A nanobody against a bacterial PqqD family protein

The target, a PqqD family protein: MIHPFTFRVSVAPDVLFQVMGEEAVMLNLKTELYLGLDAMGTRMWLLLTESPSIQLAYDSLLEEYDVEPARLERELNEFIDKLLEQSLIELGPGELSTSGMPR

The starting nanobody: EVQLVESGGGLVQPGGSLTLSCAASGFTGSLDIMAWYRQAPGKKRELVAYIDSYGYTKYMDSVKGRFTISRDNAKNSVYLQMNSLRAEDTAVYYCAKGDFFTIPGIAESYDYWGQGTLVTVSS

Backbone model:
């Protein structure tokens, strides 16, 4: 699936995440499954979950890795799909400026 | 549906070299991890090395500097170049494939395994 890169990624409830060197381990408390991330998956997760939008995570990954833009776009979408399938993340609209002050 | 076939095992003298190959067939996805494990007689299967889809590699301490893992994504293949072989490297070597959720040091987290190829290091 192709996701709007203006969206942001949030960690789903009941997910524990622990970095271990260049890799990570996750525990989904709802499913009681342990899952790992290799070095690339760990970087994708950290940038996705710490950035205000998928676009900013993508831009950071492009700077960090020698990879074609189209390849990274496809693979980041695949990564997001897999995280959604495992109920590890939630997608939502990214931060949007309103044209006025909220009242 | 995914099949892994190892080759390149054999008898070699101490200090010698071998190249192991693992060809994957079937759907392999774009984000995966490939690993070599080995199992010596009477021992548990242990991780030797892994390589992720963007080329990050990690090795067990006892093989660092002697073994090199590499992959050819166009051929869906992974290789293990083994140099300066020692008797303690004698084992059945297994190719393993998982996705990016695989925990690299936990054999049970890999989705697919080959049947193994025997490496014997002996005078």
């Amino acid at each position: 699936m192709i996701h709007p890169f203006t969206f942001r990624v949030s960690v789903a409830p009941d997910v524990l995440f622990q970095v271990m060197g260049e890799e990570a381990v996750m525990l989904n408390l709802k499913t009681e499954l342990y899952l790992g991330l290799d070095a690339m998956g760990t970087r994708m997760w950290l940038l996705l979950t710490e950035s205000p939008s998928i676009q900013l995570a993508y831009d950071s990954l492009l700077e960090e890795y020698d990879v074609e833009p189209a390849r990274l776009e496809r693979e980041l979408n695949e990564f997001i799909d897999k995280l959604l399938e495992q109920s590890l993340i939630e997608l939502g609209p990214g931060e949007l400026s309103t044209s006025g002050m909220p009242r | 549906e995914v099949q892994l076939v190892e080759s390149g095992g054999g008898l070699v003298q101490p200090g010698g070299s071998l190249t192991l190959s693992c060809a994957a067939s079937g759907f392999t996805g774009s984000l995966d991890i490939m690993a070599w494990y080995r199992q010596a007689p009477g021992k548990k299967r242990e991780l030797v090395a892994y390589i992720d889809s963007y080329g990050y590699t990690k090795y067990m301490d006892s093989v660092k500097g002697r073994f090199t893992i590499s992959r050819d994504n166009a051929k869906n293949s992974v290789y293990l170049q083994m140099n300066s072989l020692r008797a303690e490297d004698t084992a059945v070597y297994y190719c393993a494939k998982g996705d990016f959720f695989t925990i690299p040091g936990i054999a049970e987290s890999y989705d697919y395994w080959g049947q193994g190829t025997l490496v014997t290091v002996s005078s």

The site spans strands, loops and helices of the target. Its hydrophobic side chains, including M26, L35, L37, M40 and F79, lie among charged ones such as E23, D38, E75, E78 and K82. The nanobody places CDR1 beside target E75 and E78, spreads CDR2 from target E23 across M40 to R71, and sets CDR3 against the patch around target L37. Both chains are numbered sequentially, without an antibody numbering scheme.

All structures and outcomes here are computed, and none has been checked by experiment. Each trial makes one mutation in the parent, meaning the best nanobody so far, and is judged against it.

The first trial, D52T in CDR2, is predicted to bind far worse. Nanobody D52 rests against target D38, despite their like charges, and forms a hydrogen bond with the backbone of target M40. Threonine removes the charge, but the variant has no reliably predicted pose. Its branched side chain may be a poor substitute for the carboxylate beside that backbone.

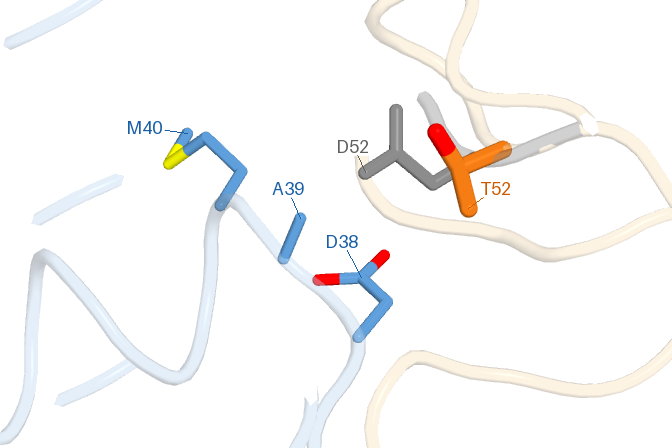
D52T beside target D38, A39 and M40, with the old side chain in gray, the new one in orange and target residues in blue. Each close-up shows one of several predicted models, with close polar atoms joined by dashes; only those that persist from model to model count as bonds in the text.

In CDR1, L31V is expected to hurt. The leucine lies against target E75 and F79, and with valine the binding arrangement becomes uncertain. Valine is also hydrophobic but is shorter, so it may fail to reach the helical surface.

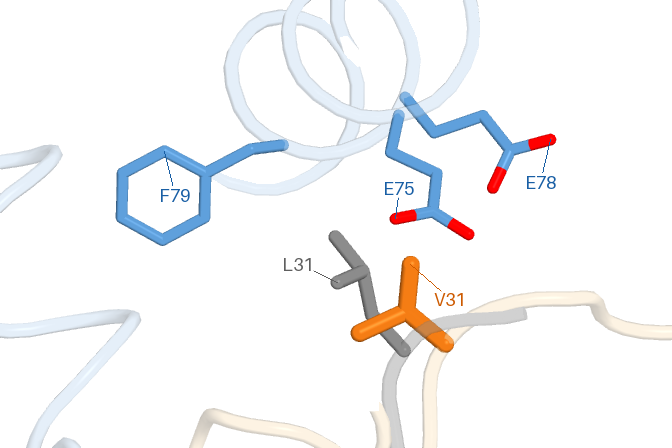
L31V with target E75, E78 and F79.

The CDR3 mutation F101Y is predicted to bind much worse. F101 nestles among target M26, L35, L37, K82, L83, Q86 and L88, while its backbone forms a hydrogen bond with that of target G36. The tyrosine variant cannot be placed with confidence. A likely reason is that this largely nonpolar pocket offers the added hydroxyl neither room nor a suitable partner.

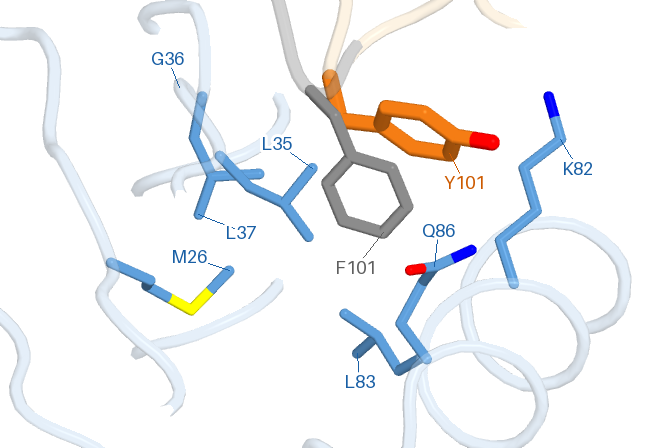
F101Y among target M26, L35, G36, L37, K82, L83 and Q86.

Back in CDR2, D52Y is expected to hurt greatly. No dependable complex emerges, so the tyrosine's contacts are unknown. Its ring is probably too bulky for the place aspartate occupies between target D38 and the M40 backbone.

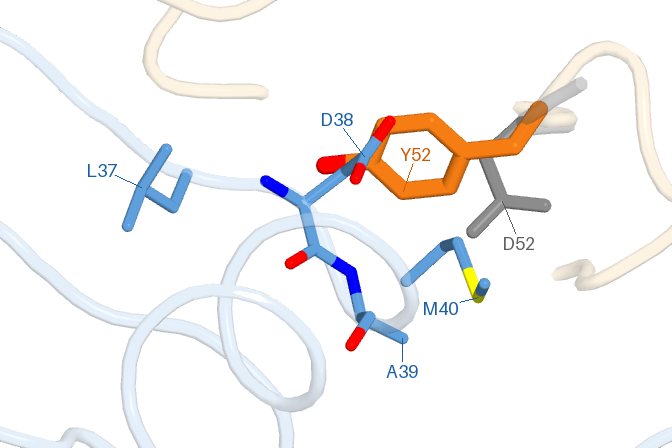
D52Y laid onto the parent's pose, near target L37, D38, A39 and M40.

With T102M in CDR3, predicted binding is about the same. Both side chains only graze target G36 and L37. Elsewhere, nanobody I33 gains contact with target D38, and nanobody D99 forms a salt bridge with target K82. Against that, D52 loses its hydrogen bond to target M40, and F101 its contact with target L35. These shifts may offset one another, and the starting design remains the parent.

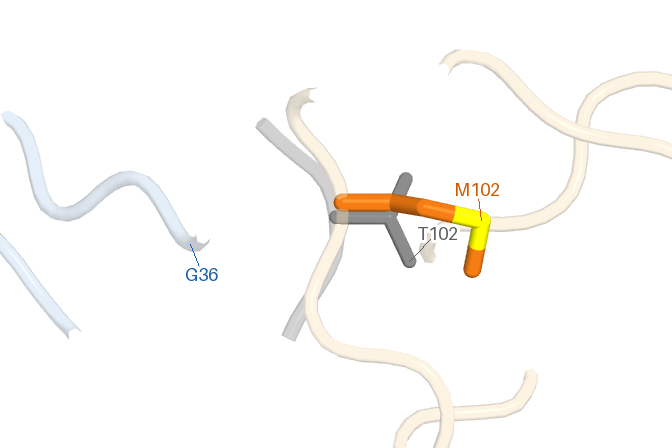
T102M beside target G36.

D32Y, in CDR1, is predicted to bind better and becomes the parent. The aspartate only brushes target D38, and the tyrosine makes no lasting contact with the target. Meanwhile, nanobody F100 trades contact with target F79 for E78. The contacts do not explain the gain, although removing a negative charge near an acidic surface may contribute.

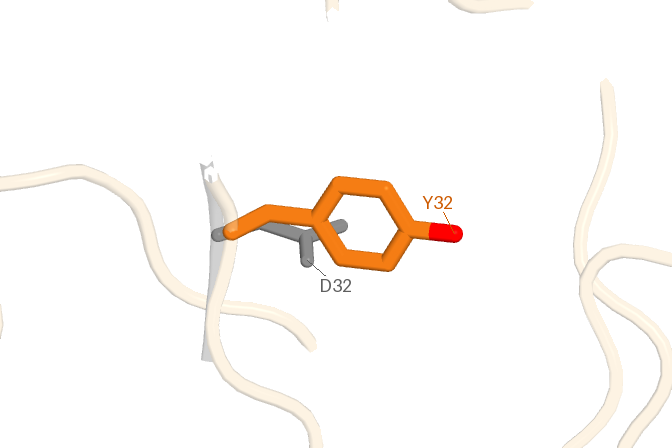
D32Y, with no target residue close enough to be drawn.

On this parent, the CDR3 mutation F100R is expected to hurt severely. F100 leans on target E78 and K82, whereas the arginine variant has no trustworthy pose. Charged residues also offer the nonpolar stems of their side chains for packing. Arginine may fit those stems poorly and be repelled by target K82.

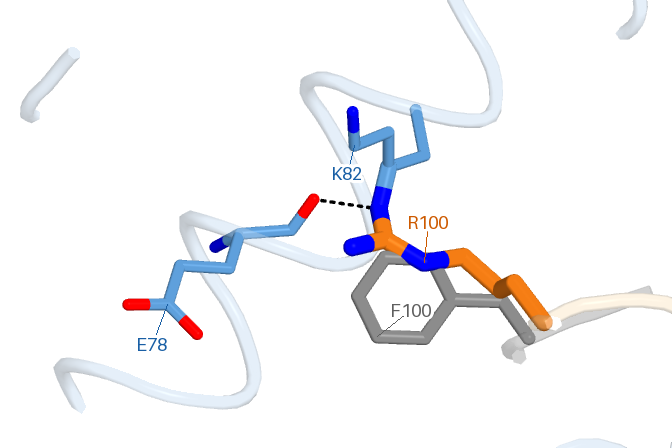
F100R with target E78 and K82.

The K58I variant, altered in CDR2, is predicted to bind far worse. K58 forms a salt bridge with target E23, which isoleucine cannot do, and the variant's placement is uncertain. The result suggests that this charge pair matters and that a hydrophobic side chain cannot stand in for it.

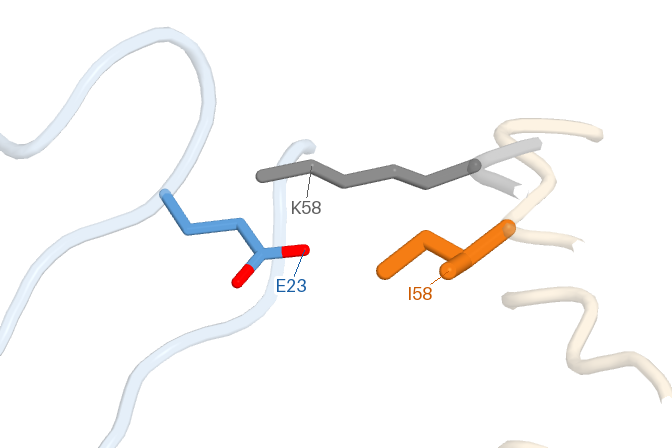
K58I beside target E23.

Y54D, also in CDR2, is expected to hurt badly. The tyrosine fits against target M40, Y65, V67, R71 and E75 and forms a hydrogen bond with that glutamate. With aspartate, no convincing pose is found. The mutation probably gives up broad ring packing while bringing a negative charge toward target E75.

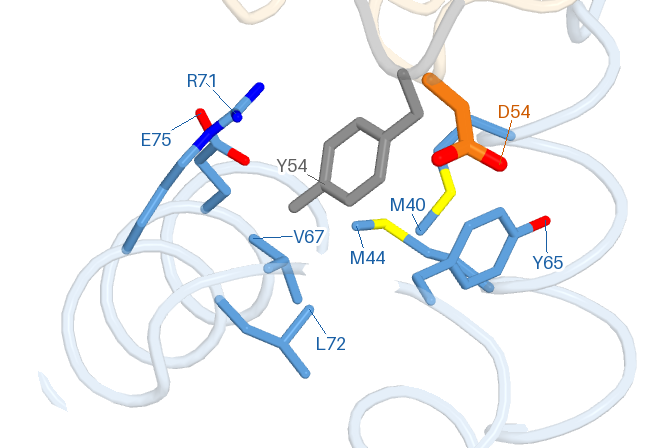
Y54D laid onto the parent's pose, among target M40, M44, Y65, V67, R71, L72 and E75.

F101Y, now tried in the parent carrying Y32, is again predicted to bind far worse. Phenylalanine occupies the same pocket around target M26, L37 and L83, and tyrosine again leaves the complex unresolved. Agreement between the two backgrounds supports the inference that the pocket does not tolerate the hydroxyl.

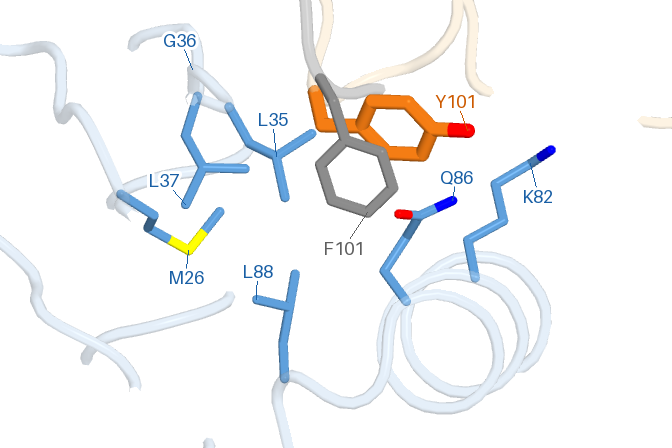
F101Y with target M26, L35, G36, L37, K82, Q86 and L88.

The CDR1 mutation I33T is expected to help, and it is carried forward with D32Y. Isoleucine makes only marginal contact with target D38, but threonine forms a hydrogen bond with it. The gain plausibly comes from offering the carboxylate a hydroxyl where there was only hydrocarbon.

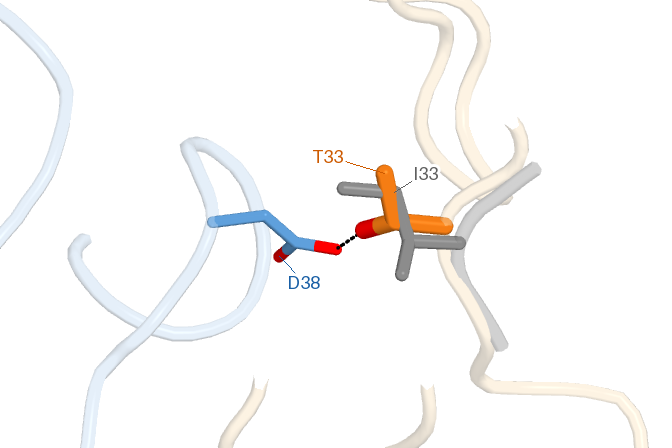
I33T beside target D38.

In CDR3, F100I is predicted to bind better and joins the parent. Phenylalanine at this stage touches target E78, F79 and K82, and isoleucine keeps F79 and K82. Target E78 instead gains hydrogen bonds from the side chain and backbone of nanobody S30 and the backbone of L31. The smaller hydrophobic residue may preserve the useful packing while leaving the glutamate free to engage CDR1.

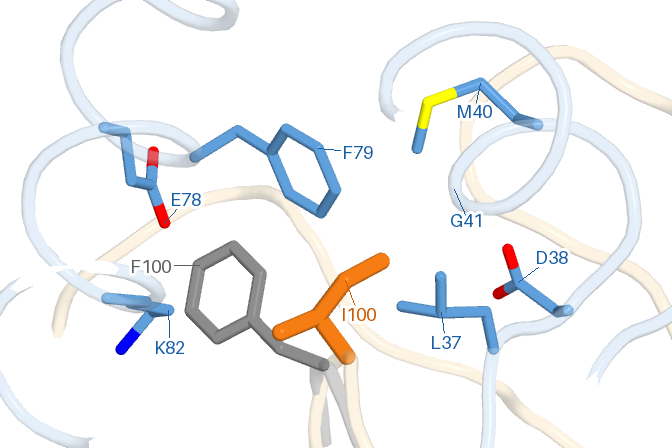
F100I with target L37, D38, M40, G41, E78, F79 and K82.

Y54L is expected to hurt greatly. In the current parent, Y54 contacts target M40, M44, Y65, V67, R71, L72 and E75. Leucine retains only M40 and E75 and cannot make the hydrogen bond to the latter. Its CDR2 neighbours also suffer: Y50 loses its packing against target E23, and D52 its packing and hydrogen bond with target M40. Hydrophobicity alone seems insufficient, and the failure of both leucine and aspartate points to a need for tyrosine's ring and polar tip.

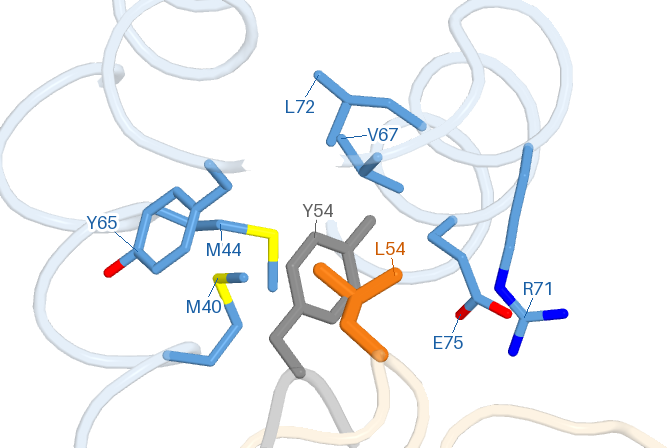
Y54L among target M40, M44, Y65, V67, R71, L72 and E75.

T33H is expected to make little difference, so the parent keeps threonine. Histidine preserves the hydrogen bond to target D38 and adds packing against it, while the backbone of nanobody L31 loses its bond to target E78. Position 33 appears to accept different shapes that can form a hydrogen bond with the aspartate.

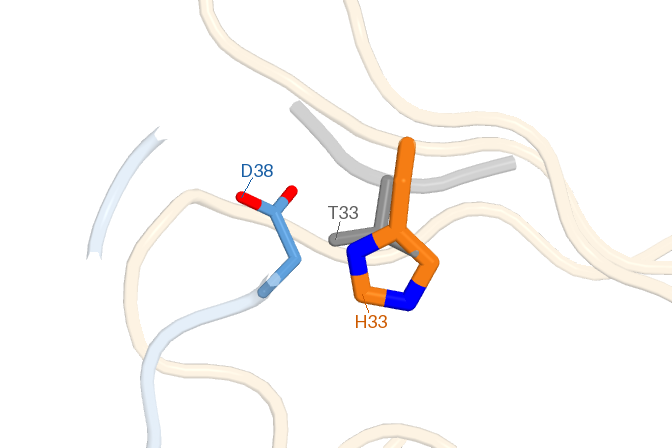
T33H beside target D38.

The D52L variant is predicted to bind much worse. Leucine still touches target D38 but loses both the packing and the backbone hydrogen bond with target M40. Nanobody I100 gains contact with target G41, yet S30 loses a hydrogen bond to target E78, Y50 its packing against target E23, and Y54 its packing against target R71. Since threonine, tyrosine and leucine all fare poorly, aspartate's compact polar fit appears to outweigh any repulsion from target D38. The hydrogen bond alone may not explain this, because T102M loses it at no net cost.

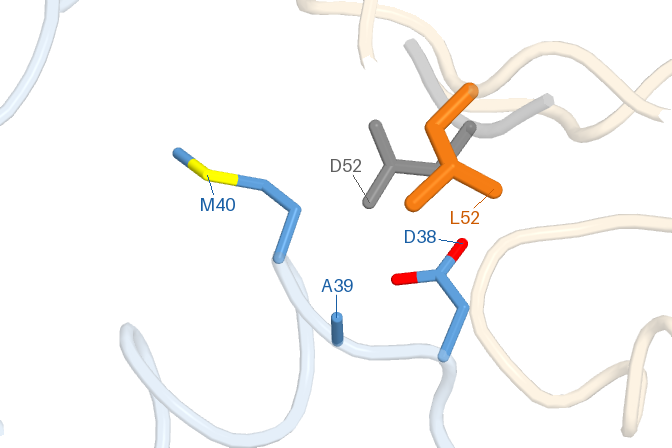
D52L with target D38, A39 and M40.

Further along CDR2, Y56M is expected to hurt severely. Tyrosine lies across target E22 and A39, whereas methionine reaches only A39. Nanobody S30 gains contact with target E75 but loses a hydrogen bond to target E78, and D52 and Y54 lose packing against target M40 and L72, respectively. The flat ring may brace the loop in a way that a flexible chain cannot.

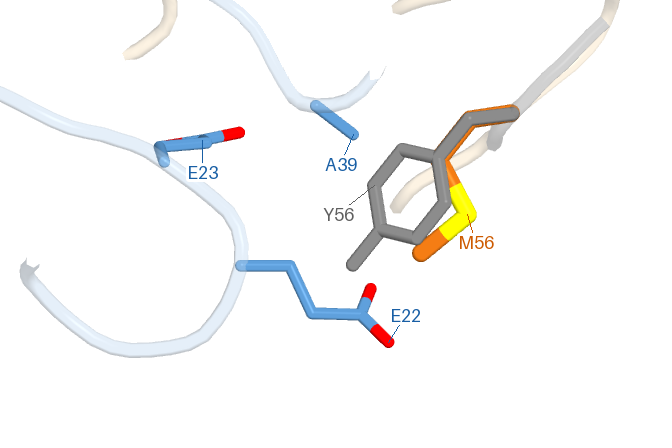
Y56M with target E22, E23 and A39.

With F101K, the nanobody is predicted to bind far worse. The phenylalanine's close fit around target L35 and L37 gives way to a complex with no reliable arrangement. Lysine would remove the ring and carry a charge into a mostly hydrophobic pocket. As with tyrosine, a polar tip seems unwelcome there.

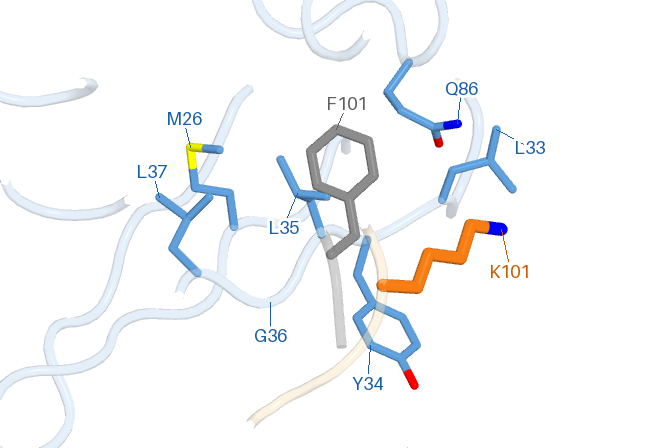
F101K with target M26, L33, Y34, L35, G36, L37 and Q86.

G29H, in CDR1, leaves predicted binding essentially unchanged and is not kept. Glycine and histidine alike make only glancing contact with target E78. The position seems to lie at the rim, where an added side chain finds room but little to do.

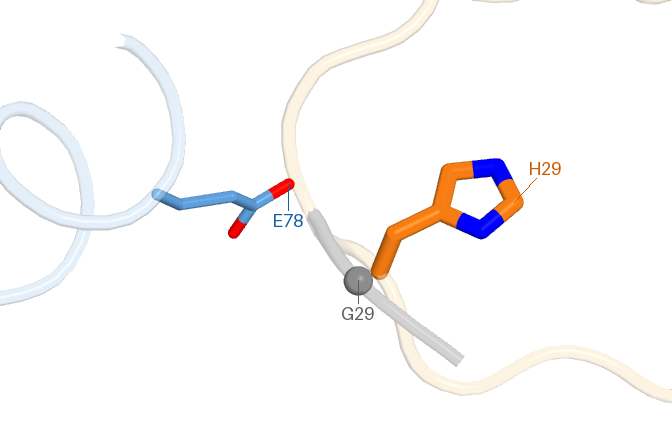
G29H beside target E78.

Y32R is expected to hurt greatly. Tyrosine in this parent just skims target D38, and arginine skims target D38 and E75 without forming a salt bridge. Nanobody S30 loses its side-chain and backbone hydrogen bonds to target E78, and L31 its packing against target E75. Arginine may disturb the seating of CDR1, so an acidic neighbourhood is not reason enough to add a positive charge.

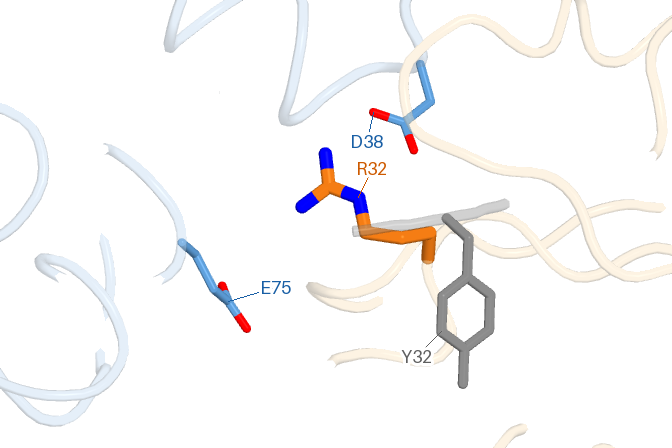
Y32R with target D38 and E75.

The best design overall carries D32Y, I33T and F100I. It is predicted to bind far better than the starting nanobody, and its interface is modelled with confidence.

Its sequence: EVQLVESGGGLVQPGGSLTLSCAASGFTGSLYTMAWYRQAPGKKRELVAYIDSYGYTKYMDSVKGRFTISRDNAKNSVYLQMNSLRAEDTAVYYCAKGDIFTIPGIAESYDYWGQGTLVTVSS

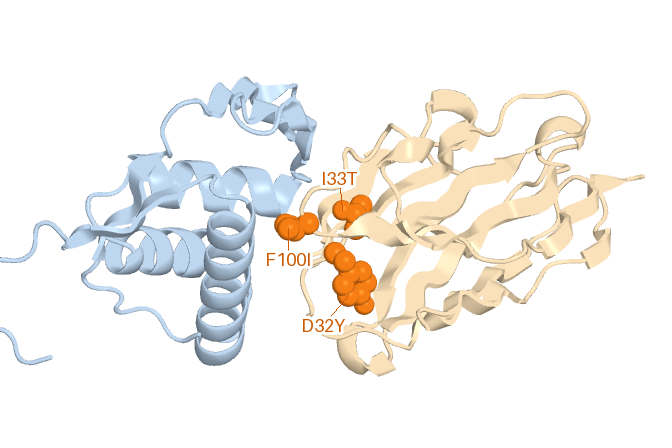
The whole final complex, with the target in pale blue, the nanobody in pale orange and the side chains that differ from the start as orange spheres.

Against this target, the predictions favor a binder built around two aromatic anchors. Phenylalanine at 101 fills the hydrophobic pocket around target M26, L35, L37 and L83, and tyrosine at 54 spans the surface from target M40 to E75. The rest of CDR2 does best with aspartate at 52 beside the target M40 backbone, tyrosine at 56 over target E22 and A39, and lysine at 58 paired with target E23.

Around these anchors, the predictions favor leucine over valine at 31, a hydrogen-bonding side chain such as threonine or histidine at 33 for target D38, and a compact hydrophobic isoleucine at 100, with target E78 bonded to nanobody S30 and L31. Neutral tyrosine is preferred at 32 to either charged residue tried, while positions 29 and 102 tolerate the changes tested. The predictions argue against a polar or charged tip at 101, arginine at 32 or 100, removal of the ring at 54 or 56, loss of the charge at 58, and replacement of D52 merely because it sits near a like charge.